User: The target is an HTH MarR-type domain-containing protein from Actinomycetes: MCQGGAVSDDDLPFLLLAAGNAVVESVQSAMQAHGFEDIRPAHGFAFVRISGPGCTLVDLAEHMGMTKQSTSTLVAELERKGYVARSPHPLDGRAFLIQLTERGVAATVAATEATSGVVRRWRRELGAGHVEALTADLRVIAREGRVRPTW
The starting binder is a nanobody: EVQLQASGGGFVQPGGSLRLSCAASGATFSNSLMGWFRQAPGKEREFVSAIDGDDSDTHYYADSVKGRFTISRDNSKNTVYLQMNSLRAEDTATYYCAWLELGRYGGGKVYWGQGTQVTVSS

Backbone model:
């Protein structure tokens, strides 16, 4: 019997996707428990850039690796759901400053805790040193890609 | 590891005031939010107030506390304060300070203090 069906290095791209899906499911479950039912991974990634003093649409589009049009659609969704607000930019009258609302701050805290919980589980299962090495390796290979709001 | 020490809780009558303090120690660097959450018995932890770690002009308040609570920061002491005025029975809770540190890819960490009890009772 040949060793057909064994996991190989060529499975790695699909294992990364499977691991990503597992993270999404875990975080969404935790967020739903806290009343944030409509949060998707792209929203969490956006909140990172918006947090603090806020940002413009151009800043957010660059962070997300998305077109300005797609980013505008995302921001409109977040605004409708009450997570962000827009105001006229104090230094550029043609731009809006995008900032988190109080609900956006609460959602960001909850999402951060949920994500940390996933990593704590990985540290128990794999060991902290392996998680640190994995993080370092992923930073190298993910440098050419970005989290995309397709999910 | 970053540690947060919250203090200033106590018993007050309705209409009274308290000032909470949260001192941070350890290495905490970044554009982050610092703030306060509270949890009453049998309820979920809820947001109270937050202030930007680098820009004291950026702050947030829950609707339930707006106009009564004021958040501020003393960067030289790495300390956040919550001045609570016109306290009501529904403000009774354990108050937790929090330090939200965000990473580049959406990860990060929330550091929590042990909490300080605020009891408003007539």
């Amino acid at each position: 019997m040949c060793q057909g069906g064994a996991v190989s290095d060529d499975d790695l791209p699909f294992l990364l996707l499977a691991a990503g899906n597992a993270v999404v499911e875990s975080v969404q479950s935790a967020m739903q428990a806290h009343g944030f039912e409509d949060i998707r991974p792209a929203h969490g990634f956006a909140f990172v850039r918006i947090s603090g003093p806020g940002c413009t649409l151009v800043d957010l589009a660059e962070h997300m690796g998305m077109t300005k049009q797609s980013t505008s659609t995302l921001v409109a969704e977040l605004e409708r759901k009450g997570y962000v607000a827009r105001s006229p930019h104090p230094l550029d009258g043609r731009a809006f400053l995008i900032q988190l609302t109080e609900r956006g701050v609460a959602a960001t805290v909850a999402a951060t805790e949920a994500t940390s919980g996933v990593v704590r589980r990985w540290r128990r299962e794999l060991g902290a040193g392996h998680v640190e090495a994995l993080t370092a390796d992923l930073r190298v290979i993910a440098r050419e890609g970005r989290v995309r709001p397709t999910w | 590891e970053v540690q947060l020490q919250a203090s200033g809780g106590g018993f007050v009558q309705p209409g009274g005031s308290l000032r909470l303090s949260c001192a941070a120690s350890g290495a905490t660097f970044s554009n982050s939010l610092m703030g306060w959450f509270r949890q009453a018995p049998g309820k979920e932890r809820e947001f109270v107030s937050a202030i930007d770690g680098d820009d004291s002009d950026t702050h947030y308040y829950a609707d339930s506390v707006k106009g009564r609570f004021t958040i501020s920061r003393d960067n030289s002491k790495n300390t956040v304060y919550l001045q609570m005025n016109s306290l009501r029975a529904e403000d009774t809770a354990t108050y937790y300070c929090a330090w939200l540190e965000l990473g580049r890819y959406g990860g990060g960490k929330v550091y929590w203090g042990q909490g300080t009890q605020v009891t408003v009772s007539s």
Where do they meet?

Advisor: The binder's framework and CDR3 cover a target helix from Glu102 to Ser116, while CDR2 lies by the target loop at Gly52 and Pro53. Numbering is sequential along each chain. All structures and outcomes here are computed, not measured.

User: Take that nanobody as the template, the best design so far. Is phenylalanine in place of Leu102, with isoleucine in place of Val110, bad news for binding?

Advisor: Yes, the prediction is bad news. In CDR3, residue 102 trades target Thr108 for Val48 and Ser51, while residue 110 keeps target Thr112 but loses Val109 and Glu113. Reduced contact with the helix may be the cost.

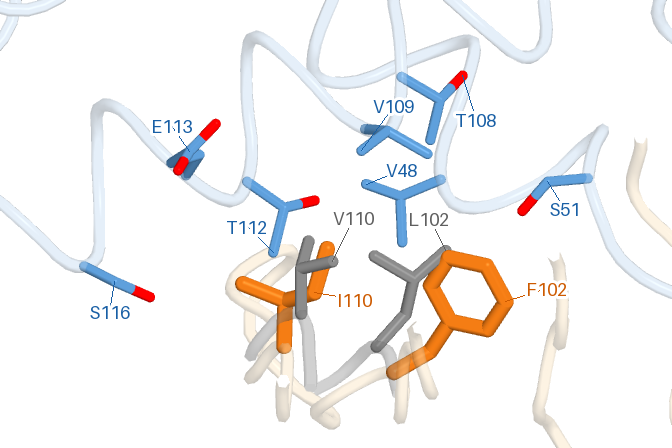
Phenylalanine for Leu102 and isoleucine for Val110 near target Val48 and Thr112, with old side chains gray, new ones orange and target residues blue. In every panel, a dashed line is a polar contact in that particular model; only those that persist from model to model count as bonds in the text.

User: True or false: with asparagine in place of Thr58, the variant and template bind about equally.

Advisor: True, as modelled. This CDR2 residue goes from grazing target Gln99 to hydrogen bonding with it, too little to change the template.

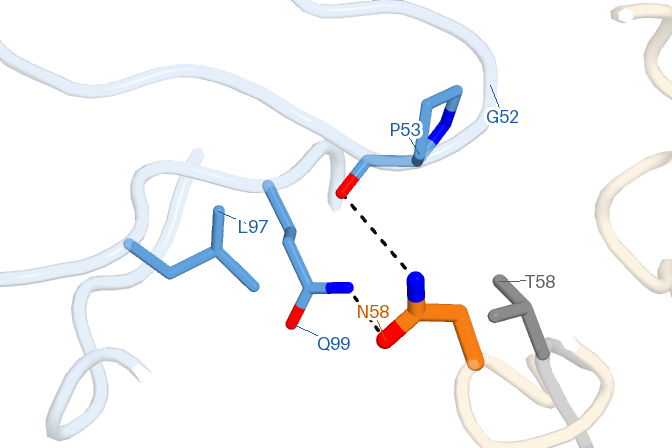
Asparagine for Thr58 near target Pro53 and Gln99.

User: Say whether isoleucine in place of Gly106 hurts or helps.

Advisor: Neither, by prediction. The CDR3 glycine skims target Phe45 and Val48, whereas isoleucine rests against Gly44. Binder Leu102 and Tyr105 also gain contacts, without evident benefit.

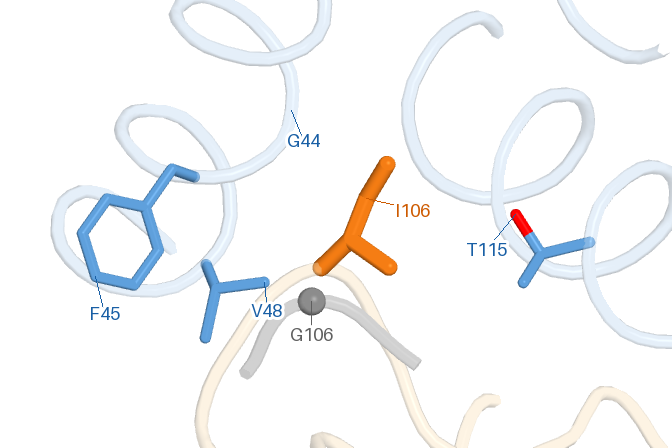
Isoleucine for Gly106 near target Gly44, Phe45 and Val48.

User: Does serine in place of Gly103 outperform the template?

Advisor: No, they are predicted to perform alike. Either CDR3 residue only brushes target Val48, and the added hydroxyl finds no target partner.

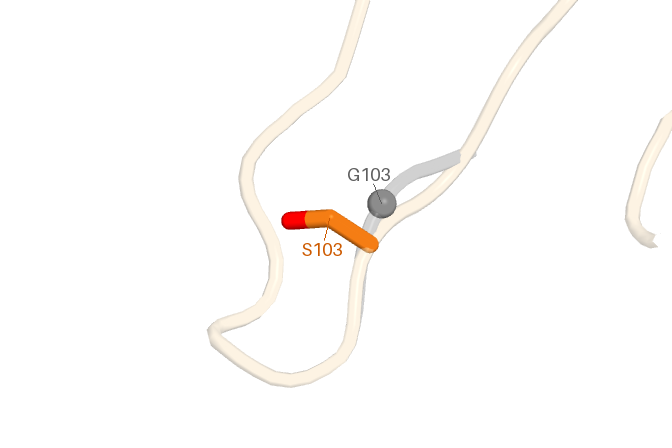
Serine for Gly103, with no target residue close enough to draw.

User: Tag asparagine in place of both Asp52 and Asp55: better, worse or tie.

Advisor: Better in the predictions, and this becomes the template. In CDR2, Asp52 hardly meets the target loop, but Asn52 packs against target Gly52 and hydrogen bonds to its backbone. Residue 55 has no stable contact either way. An amide can donate a hydrogen bond where aspartate cannot, and shedding negative charge may also help, but neither substitution is tested alone.

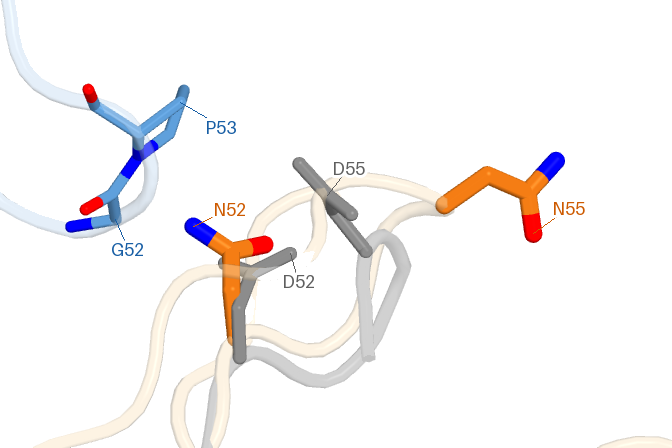
Asparagines for Asp52 and Asp55, with target Gly52 and Pro53.

User: Is phenylalanine in place of Tyr105, with threonine in place of Gly106, bad news?

Advisor: Yes, predicted binding is weaker. Either ring at 105 meets target Val147, and residue 106 still just grazes target Val48, so these CDR3 contacts leave the loss unexplained.

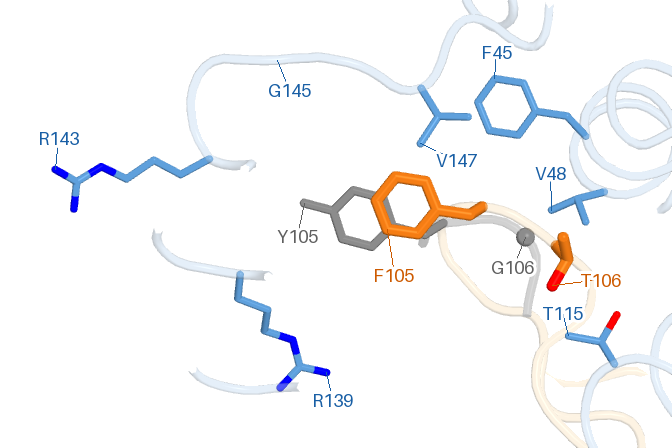
Phenylalanine for Tyr105 and threonine for Gly106 near target Val48 and Val147.

User: True or false: lysine in place of Leu100 leaves binding about equal.

Advisor: False; it is predicted to bind far worse. Lysine keeps this CDR3 leucine's contacts with target Thr108 and Thr112 and adds a hydrogen bond to Thr112, which probably cannot repay partly burying a charge. Binder Lys109 also ends up near the like-charged target Arg123.

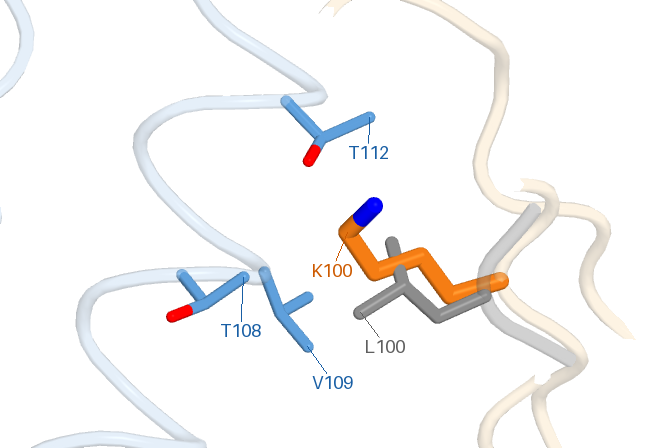
Lysine for Leu100 near target Thr108, Val109 and Thr112.

User: Does leucine in place of Asn52, with lysine in place of Tyr105, hurt or help?

Advisor: It hurts predicted binding greatly. Leucine touches target Gly52 and Pro53 but cannot make asparagine's hydrogen bond, and lysine gives up tyrosine's packing against target Val147. Either loss could matter.

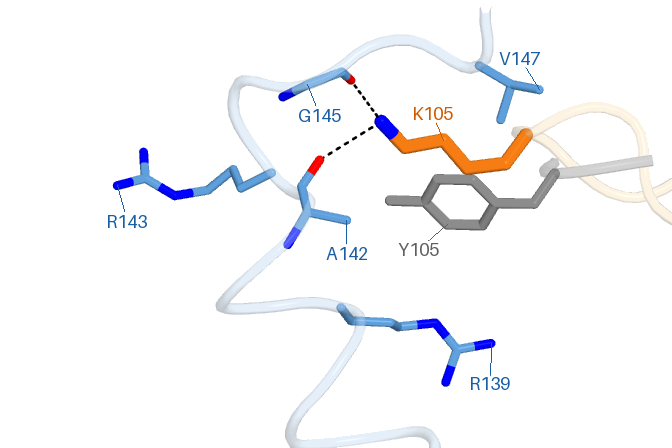
Lysine for Tyr105 near target Gly145 and Val147.

User: Does methionine in place of Leu100 outperform the template?

Advisor: No, it is predicted to underperform. It keeps target Thr108 and Thr112 and adds Val109, so lost contact is no explanation. Perhaps the more flexible chain costs more to hold still.

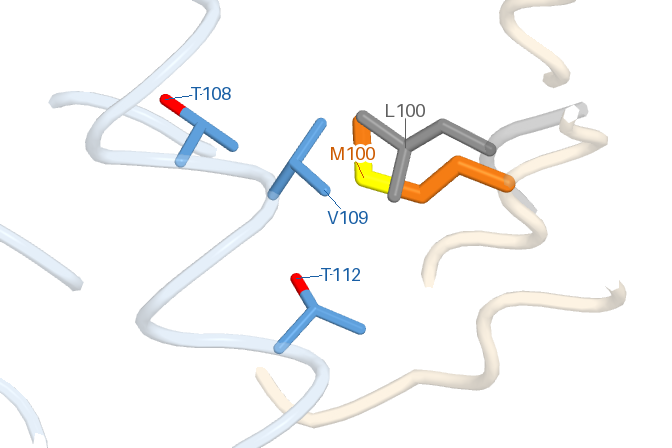
Methionine for Leu100 near target Thr108, Val109 and Thr112.

User: Better, worse or tie: glutamate in place of Asn52, with arginine in place of Val110?

Advisor: Far worse, as computed. In the template, Asn52 bonds to target Gly52, and Val110 lies against target Val109, Thr112 and Glu113. The variant cannot be placed reliably on the target, so its contacts are unknown. Both sites may tolerate a longer, charged side chain poorly.

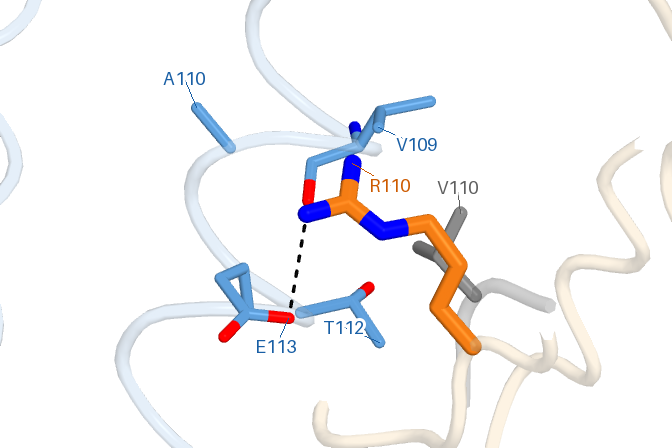
Arginine for Val110, with target Val109, Thr112 and Glu113.

User: Is methionine in place of Leu33 bad news?

Advisor: No, the prediction is neither good nor bad. Both hydrophobic side chains reach from CDR1 to target Val105, and the template keeps leucine.

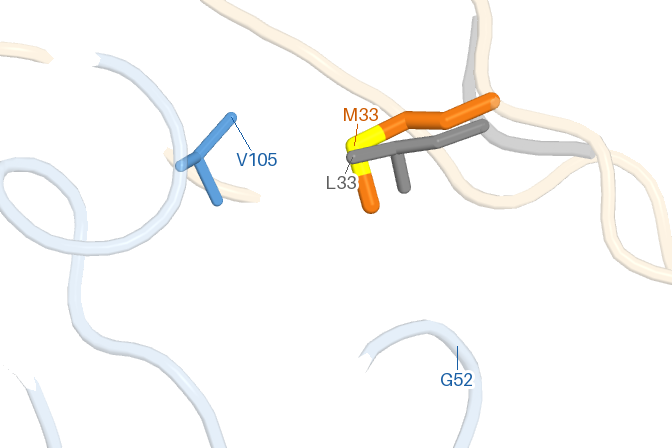
Methionine for Leu33 near target Gly52 and Val105.

User: True or false: phenylalanine in place of Leu102, with glutamate in place of Arg104, binds about as well as the template.

Advisor: False; it is predicted to bind better and becomes the template. Arg104 scarcely reaches the target, whereas Glu104 forms a salt bridge with target Arg139. Residue 102 shifts from target Thr108 to Val48. Binder Ala62 and Tyr105 gain packing against target Glu102 and Ala142 respectively, while binder Leu33 slips from Val105. The charge pairing is a plausible cause, but neither substitution is isolated.

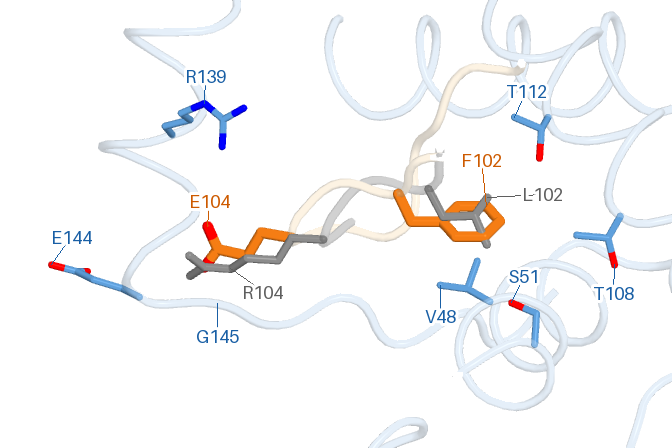
Phenylalanine for Leu102 and glutamate for Arg104 near target Val48, Thr108 and Arg139.

User: Say whether leucine in place of Asn52, with phenylalanine in place of Leu100, hurts or helps.

Advisor: It hurts badly in the model. Leucine forfeits Asn52's hydrogen bond, which in this template goes to the backbone of target Ser51, and binder Asp54 loses target Pro53. Residue 100 meets target Val109 either way, so the bulkier ring gains no partner.

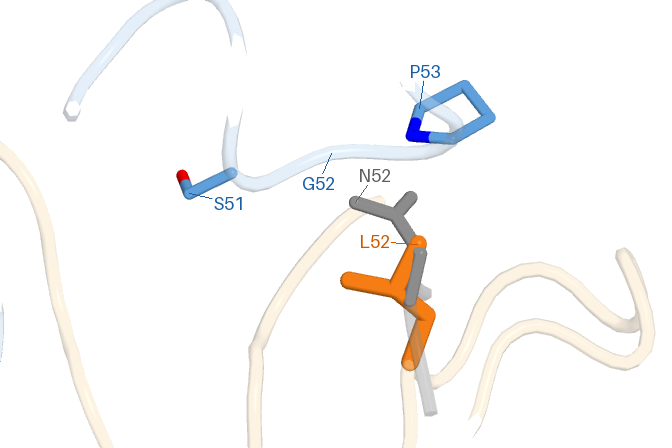
Leucine for Asn52 near target Ser51, Gly52 and Pro53.

User: Does proline in place of Leu33 outperform the template?

Advisor: No, it is predicted to underperform by far. Leucine only skims target Ser51 and Val105, and proline settles against Gly52, but binder Asp54, Tyr60 and Ala62 lose their packing with target Pro53, Leu100 and Glu102 respectively. Since methionine is tolerated here, proline's rigid backbone may be the trouble.

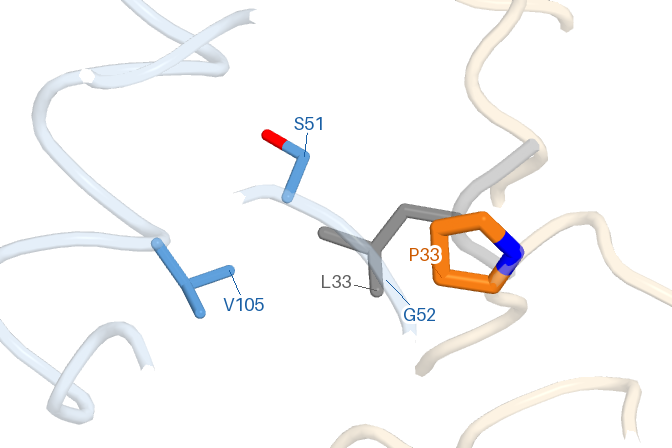
Proline for Leu33 near target Ser51, Gly52 and Val105.

User: Tag glutamine in place of Thr58, with tyrosine in place of Gly108: better, worse or tie.

Advisor: Worse, by a large predicted margin. Glutamine makes fuller contact with target Gln99. Tyrosine packs against target Val48, Thr108 and Thr112 and hydrogen bonds to Ser51 and the Phe47 backbone. However, glycine's backbone bond to target Ser116 disappears, and binder Val110 loses target Glu113, suggesting that the ring displaces CDR3.

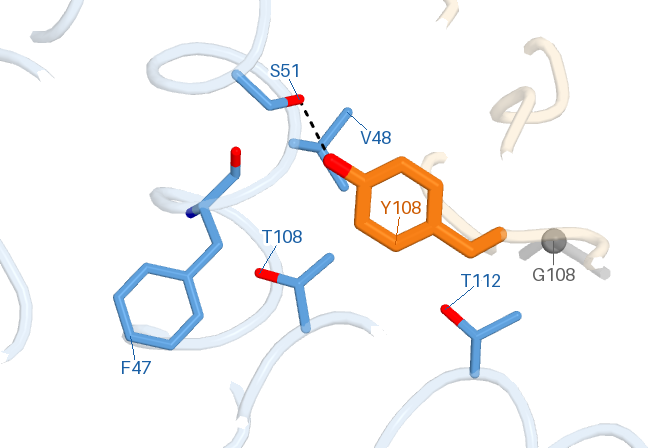
Tyrosine for Gly108 near target Phe47, Val48 and Ser51.

User: Is glutamine in place of Glu101 bad news?

Advisor: No, it is good news for predicted binding, and this becomes the template. Neither CDR3 residue touches the target steadily, but binder Asn55 gains target Pro53 and binder Phe102 gains target Thr108. Removing the charge may help indirectly by letting the loops settle.

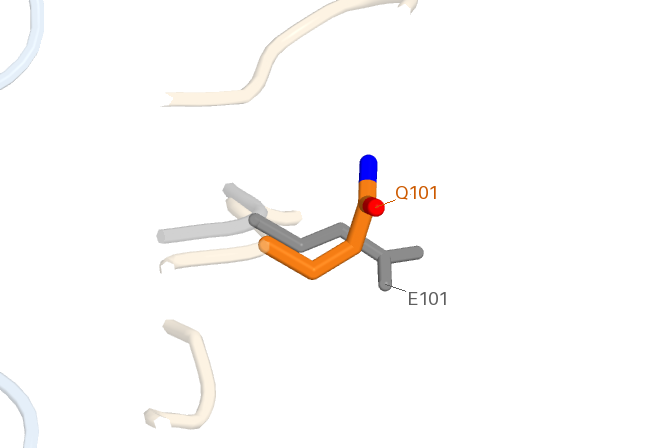
Glutamine for Glu101, with no target residue close enough to draw.

User: True or false: lysine in place of Leu100, with leucine in place of Val110, binds about as well as the template.

Advisor: False; it is expected to bind worse. Residue 100 leaves target Val109 for Thr108 and Thr112, hydrogen bonding to the latter, while residue 110 adds Val109. Binder Asn52 loses its packing with target Gly52, and binder Gly108 its bond to Ser116. A charge at 100 again looks unfavorable.

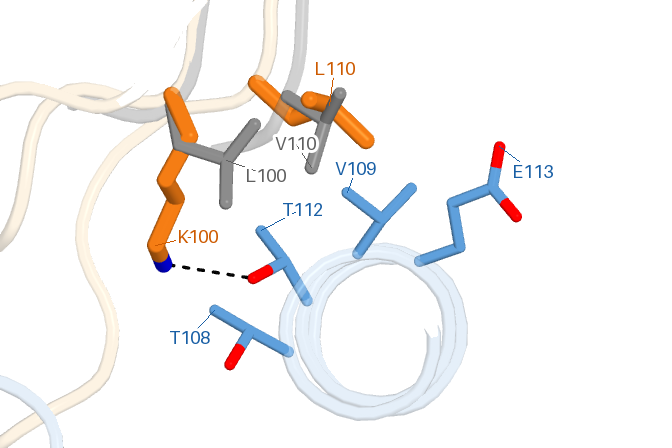
Lysine for Leu100 and leucine for Val110 near target Thr108, Val109 and Thr112.

User: Does isoleucine in place of Leu33, with leucine in place of Val110, hurt or help?

Advisor: It hurts predicted binding severely. Residue 33 closes on target Ser51, but residue 110 loses target Thr112, keeping only Glu113. Binder Leu100 shifts from target Val109 to Thr112, and binder Asn52 and Asn55 lose their packing against the target loop. Small shape changes may unsettle both areas.

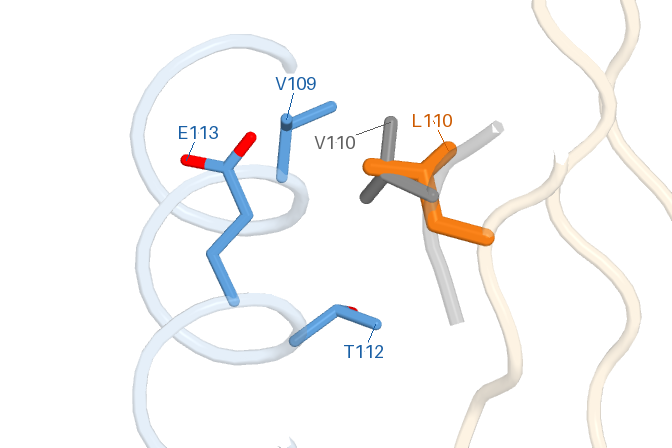
Leucine for Val110 near target Val109, Thr112 and Glu113.

User: Which design is best overall?

Advisor: The template carrying Asn52, Asn55, Gln101, Phe102 and Glu104: EVQLQASGGGFVQPGGSLRLSCAASGATFSNSLMGWFRQAPGKEREFVSAINGDNSDTHYYADSVKGRFTISRDNSKNTVYLQMNSLRAEDTATYYCAWLQFGEYGGGKVYWGQGTQVTVSS
It is predicted to bind far better than the start, with a confidently modelled interface.

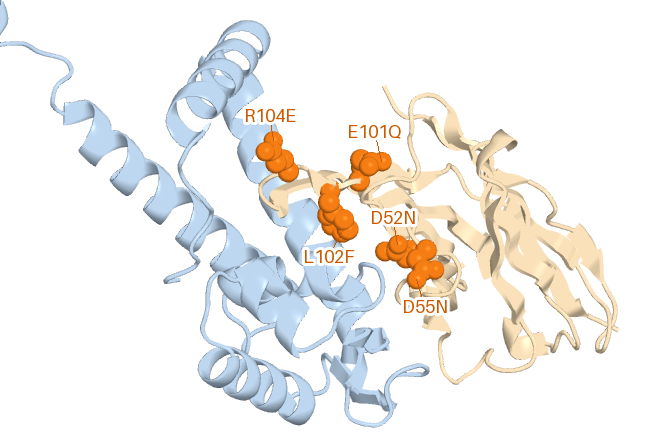
The final complex, target pale blue and binder pale orange, with side chains that differ from the start as orange spheres.

User: What does this target want from a binder?

Advisor: The predictions favor hydrophobic cover for the target helix at Val105, Thr108, Val109 and Thr112, supplied by framework Phe37, Phe47, Tyr60 and Trp112 and by CDR3 Leu100, Phe102 and Val110. Around it, they favor an amide at binder 52 for the target backbone, glutamate at 104 for target Arg139, tyrosine at 105 for target Val147, and glycine at 108 for target Ser116. Neutral amides also replace the acids at binder 55 and 101, though among the retained substitutions only Gln101 is tested alone.

They disfavor lysine or methionine at binder 100 and proline at 33. Variants that enlarge Val110 or Gly108, or replace Asn52 or Tyr105, also lose, though always with a second substitution present. Extra contacts alone do not reliably improve predicted binding, especially when existing backbone hydrogen bonds are lost.